User: How can a small helical binder cover a protein surface where aromatic and aliphatic side chains lie right beside acidic ones? The target is an MPN domain-containing protein, and the binder is a 64-residue minibinder.

Target sequence: MLKISKQVGDRLISHALEESPNECCGLLLGQAGNDYPEITEIREITNIVNSPTRYQMDPQEYVNAWQESERRSLDVIACYHSHTRGANRFSETDRRLALENGWIDFPFVLVVLHDKVNPKILAFNVDSSGKVEEITVELI

Starting binder: SRRARRRRNRRIRAVLVHMLGTIEASIREVEERGGGEDDEEYRRLKRLEEIVEDAIREIDRANQ

Advisor: It has to shield nonpolar groups from water while leaving polar ones solvated or paired. The structures and binding changes discussed here are computed predictions, not experimental observations. The binder's first helix runs across target Y62 and W66, with arginines near target E70 and D75, while its second lies against target Q60, V63 and W66. Each candidate makes substitutions in the parent sequence, meaning the best binder so far.

User: Binder I59, in the second helix, rests against target W66. What does I59V do?

Advisor: It ranks about the same, so the parent sequence stays. Valine still reaches target W66, suggesting that isoleucine's extra carbon is dispensable.

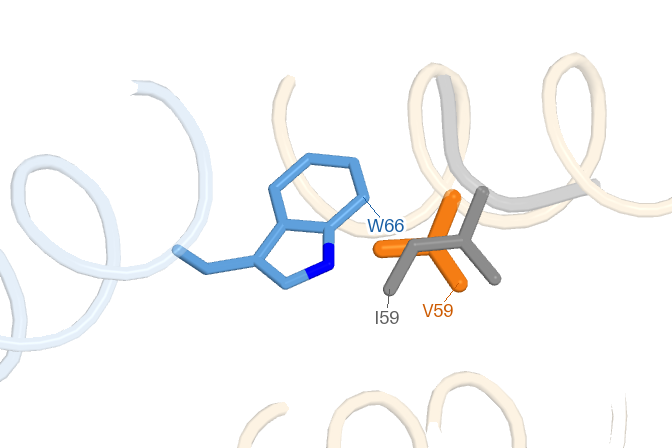
I59V beside target W66, with the old side chain gray, the new one orange and the target blue. Here and below, any dashes link polar atoms that lie close in one sampled model; the text counts only contacts that most of the models share.

User: What about V15F/V17N/I56L? Binder V15 sits against target Y62 and W103, while the other two make no lasting contact.

Advisor: Predicted affinity is far lower. F15 meets the same aromatics, but binder N9 loses its hydrogen bond to target W66, and binder I12 leaves target V76. The ring may crowd the interface, though the other substitutions could also contribute.

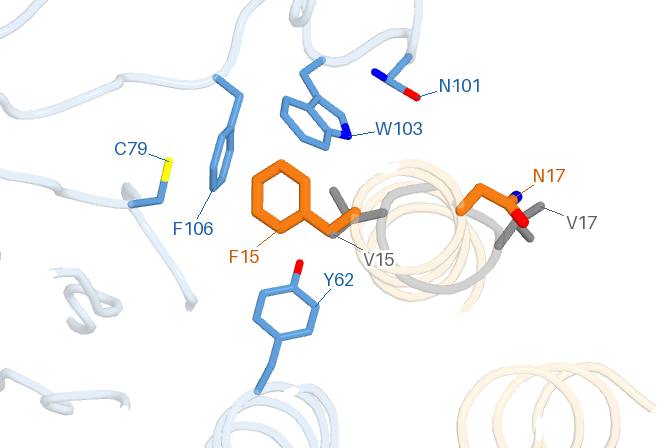
V15F/V17N with target Y62, W103 and F106.

User: In R8N/M19K/L48D, the original arginine forms a salt bridge with target D75, the methionine touches target P59 and Y62, and the leucine touches target Q60. How does it fare?

Advisor: This candidate ranks worse. N8 hydrogen-bonds to the backbone of target V76, and D48 meets target P59, but K19 only grazes target Q56 and N101. Trading nonpolar packing for charges is a plausible cost, although no substitution is isolated.

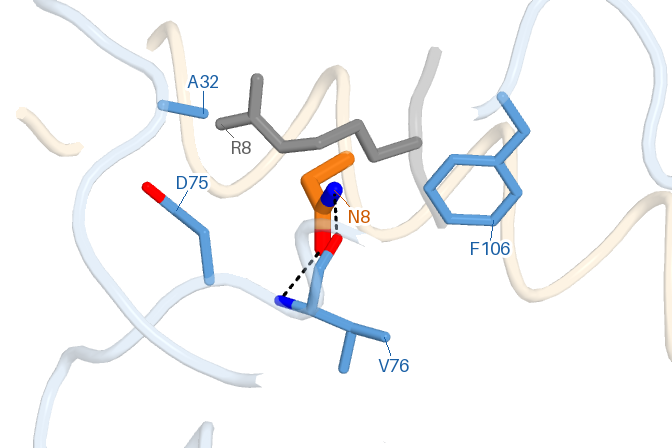
R8N near target D75, V76 and F106.

User: Binder R5 forms salt bridges with target E70 and D75. What happens with R5I?

Advisor: Predicted affinity drops. Isoleucine finds no stable partner, so the lost charge pairing probably explains it.

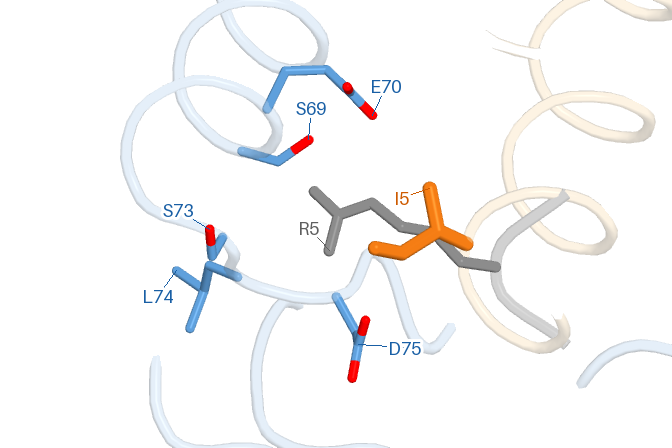
R5I with target E70, S73 and D75.

User: And R8Q/V15A/E58P? Binder R8 pairs with target D75, V15 touches target Y62 and W103, and E58 lies on target W66 while hydrogen-bonding to target Q67.

Advisor: It ranks far worse. Q8 bonds to the backbone of target V76, but A15 no longer reaches target W103, and P58 has no persistent contact. Proline may also disrupt the second helix, since it lacks a backbone amide hydrogen, but the effects cannot be separated.

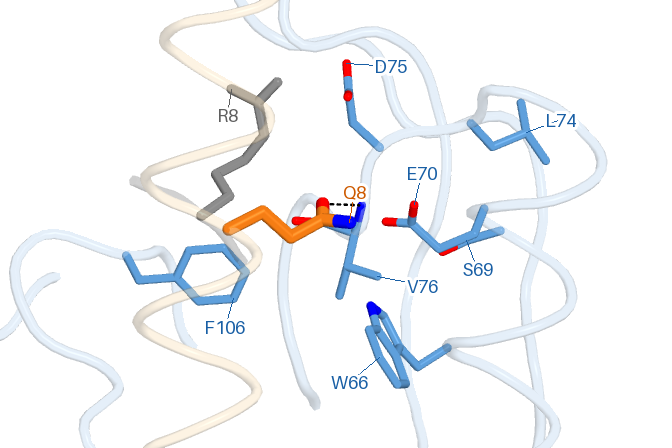
R8Q among target D75, V76 and F106.

User: Binder H18 hydrogen-bonds to target N101, I51 touches target Q60 and V63, and A55 also meets that valine. What follows from H18Q/I51Q/A55I?

Advisor: A much lower predicted affinity. The binder shifts position, Q18 touches target N101 without the hydrogen bond, Q51 only brushes the surface, and I55 lands on target W66. Added bulk at binder position 55 might displace the helix, though any of the three could be responsible.

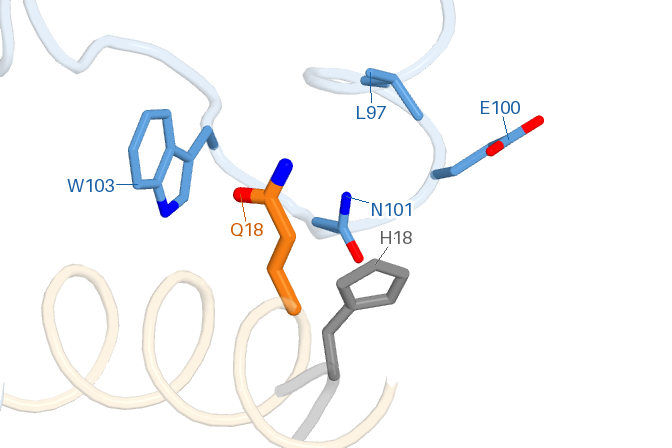
H18Q near target E100, N101 and W103.

User: Back at binder I59, on target W66, how does I59T compare?

Advisor: It ranks worse. Threonine keeps the contact, but the hydrogen bond from binder N9 to target W66 disappears. Since similarly shaped valine is tolerated, the polar hydroxyl is the likely liability.

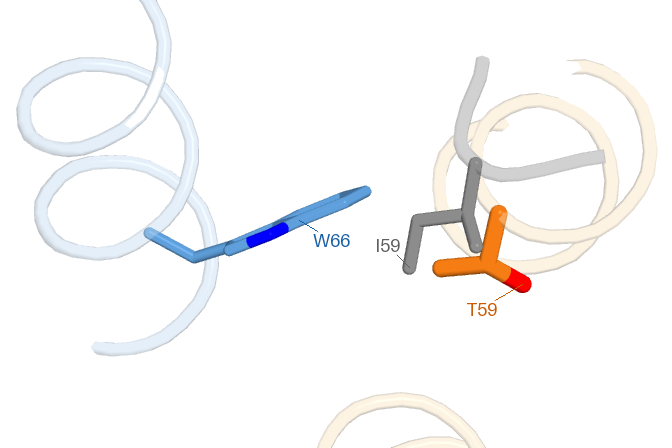
I59T next to target W66.

User: What if I59W puts a large ring at that same contact?

Advisor: Predicted affinity is lower. The new ring touches target W66, while binder N9 loses its bond and binder I12 loses its packing against target Y62. The bulk seems to disturb the first helix's fit.

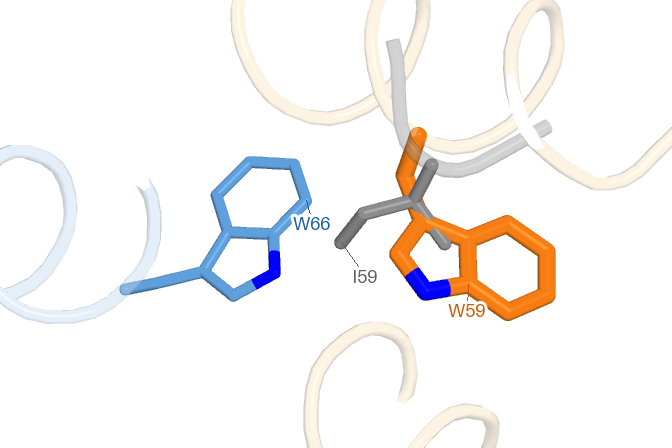
I59W alongside target W66.

User: And I59M, with a flexible chain facing target W66?

Advisor: That also ranks worse. Methionine reaches the ring, but binder N9 again loses its bond. Being nonpolar is apparently not enough here.

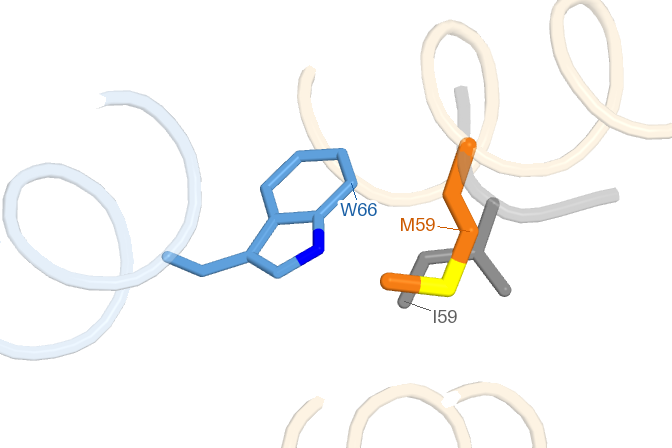
I59M with target W66.

User: How about trimming the same side chain with I59A?

Advisor: Alanine lowers predicted affinity too. It still touches target W66, and the binder N9 bond is again absent. Together, these variants suggest a preference for a nonpolar side chain that branches at its beta carbon, as isoleucine and valine do.

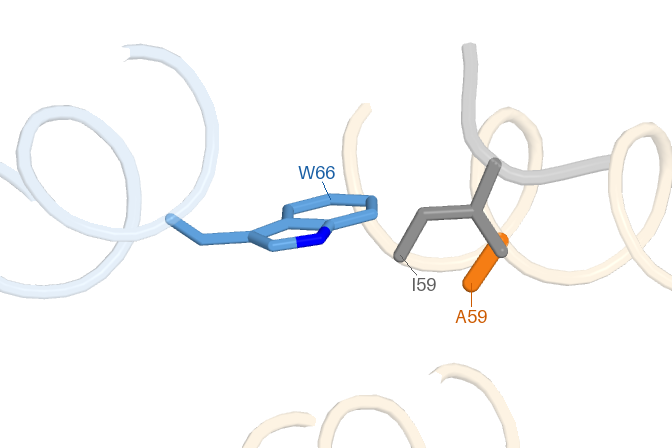
I59A facing target W66.

User: Binder M19, in the first helix, lies against target P59 and Y62. What does M19L give?

Advisor: It ranks far worse. No reliable binding arrangement emerges, so there are no contacts to explain the result. Methionine's slender, unbranched chain may fit where leucine's fork cannot.

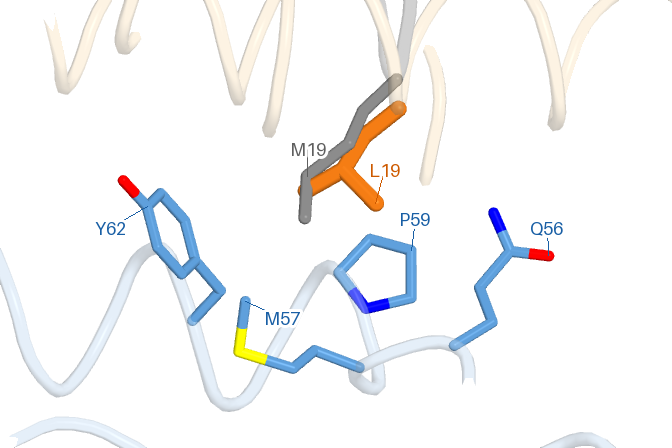
M19L with target M57, P59 and Y62.

User: Binder I12 nestles among target Y62, W66 and V76. What about its isomer, in I12L?

Advisor: Predicted affinity falls. Leucine keeps those partners and adds a backbone hydrogen bond to target Y62, so the contacts do not account for the decline.

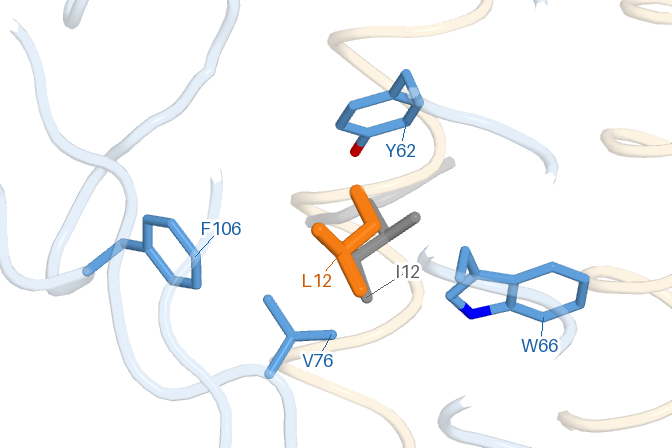
I12L among target Y62, W66, V76 and F106.

User: Binder L16 also touches target Y62. How does L16F rank?

Advisor: Worse than the parent sequence. Phenylalanine spreads across target Y62, V63 and W66, so touching more residues does not guarantee a better result. The cause is unclear, though crowding is possible.

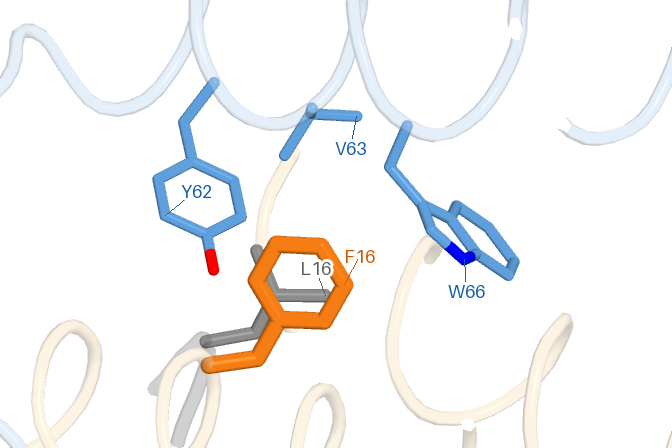
L16F beside target Y62, V63 and W66.

User: R8Y replaces the arginine that pairs with target D75. What is the result?

Advisor: Predicted affinity is far higher, and this candidate becomes the parent sequence. Tyrosine lies against target D75, V76 and F106 and hydrogen-bonds to the V76 backbone. Its ring probably covers nonpolar surface while its hydroxyl satisfies a polar group. The gain comes despite losing both the salt bridge and binder N9's bond to target W66, so that bond alone is unlikely to explain the earlier declines.

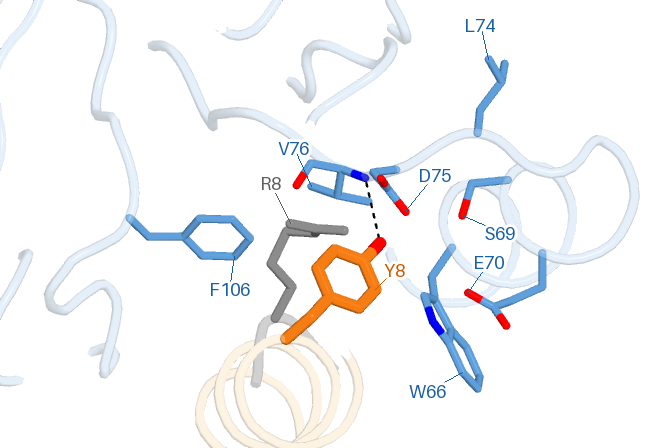
R8Y with target D75, V76 and F106.

User: From there, what about Y8W/T22S/I23Y? Binder Y8 has the contacts just described, T22 skims target Q56, and I23 touches target P59.

Advisor: The combination ranks far worse. W8 touches target A32, D75, I77 and F106 but loses the packing and hydrogen bond at target V76. S22 has no regular partner, and Y23 stays on target P59. Losing tyrosine's hydroxyl may matter, though it is not tested alone.

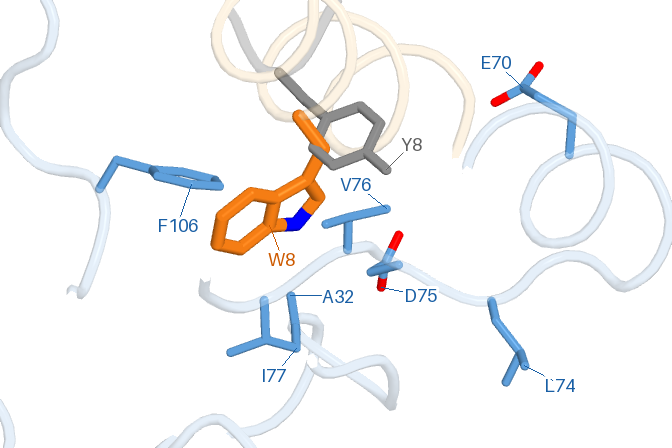
Y8W near target A32, D75, V76, I77 and F106.

User: In N9L/E31R/I51V, binder N9 and E31 currently have no stable target contact, and I51 touches target Q60 and V63. How does it compare?

Advisor: It ranks better, and all three substitutions join R8Y in the parent sequence. L9 now rests on target W66, V51 keeps isoleucine's partners, and R31 stays off the target. Binder R5 gives up its salt bridge to target D75. Leucine covering the tryptophan is a plausible source of the gain, but the credit belongs to the set.

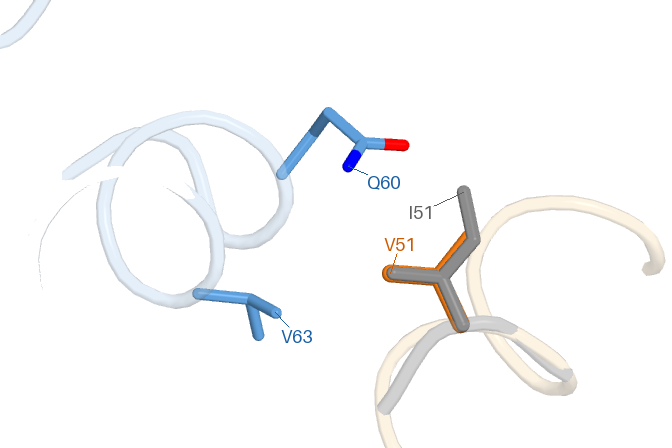
I51V beside target Q60 and V63.

User: Binder T22 only skims target Q56. What does T22F change?

Advisor: Predicted affinity is essentially unchanged, so it is not carried forward. The ring reaches target I48 and Q56, perhaps too peripheral a patch to matter.

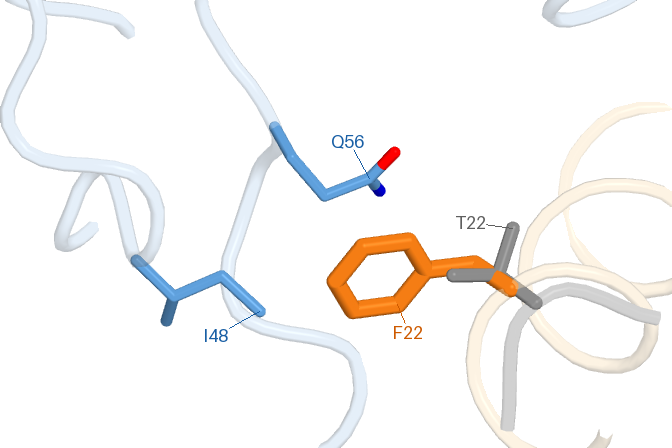
T22F with target I48 and Q56.

User: And T22F/E32A/A62L, changing that threonine along with two binder residues that lack lasting contacts?

Advisor: The ranking is about level, and the parent sequence stands. F22 touches target I48, V49 and Q56, L62 reaches target W66, and binder A32 remains off the interface. The extra packing brings no evident benefit.

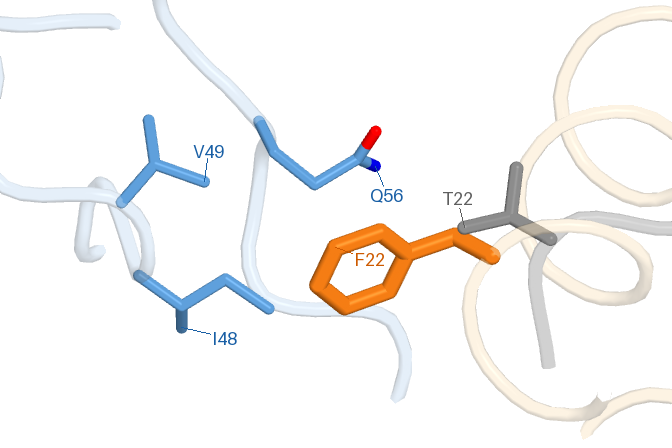
T22F near target I48, V49 and Q56.

User: Binder A14 sits against target G102. What about A14N?

Advisor: It ranks about the same and is not kept. Asparagine hydrogen-bonds to the backbone of target G102, which may only repay the cost of taking its amide out of water.

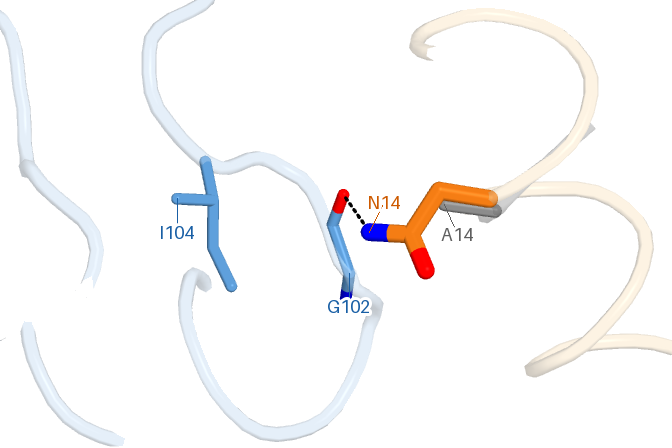
A14N beside target G102 and I104.

User: Which design is best overall?

Advisor: The one carrying R8Y/N9L/E31R/I51V, which ranks far better than the start and has a confidently predicted interface.

Final binder: SRRARRRYLRRIRAVLVHMLGTIEASIREVRERGGGEDDEEYRRLKRLEEVVEDAIREIDRANQ

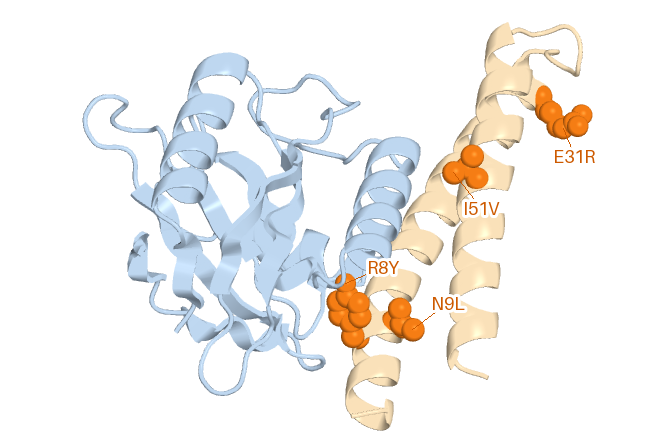
The whole final complex, with the target pale blue, the binder pale orange and the side chains of R8Y/N9L/E31R/I51V as orange spheres.

User: What does this target want from a binder?

Advisor: The predictions favor a closely fitted nonpolar core on the binder's first helix, with I12, V15, L16 and M19 around target Y62. The clearest gain comes from tyrosine at binder position 8, which combines ring packing with a hydrogen bond to the target V76 backbone. Against target W66, they favor isoleucine or valine at binder position 59 and, less certainly, leucine at 9.

Around that core, they favor keeping binder R5 paired with target E70. The best design also retains hydrogen bonds from binder H18 to target N101 and binder E58 to target Q67, plus nonpolar residues at binder positions 48, 51 and 55, although the evidence for these comes only from combined substitutions.

The predictions argue against reshaping the core, even with changes as mild as I12L or M19L, and probably against charges on the nonpolar face or proline within a helix. Extra contacts from binder positions 14, 22 and 62 do little for predicted affinity.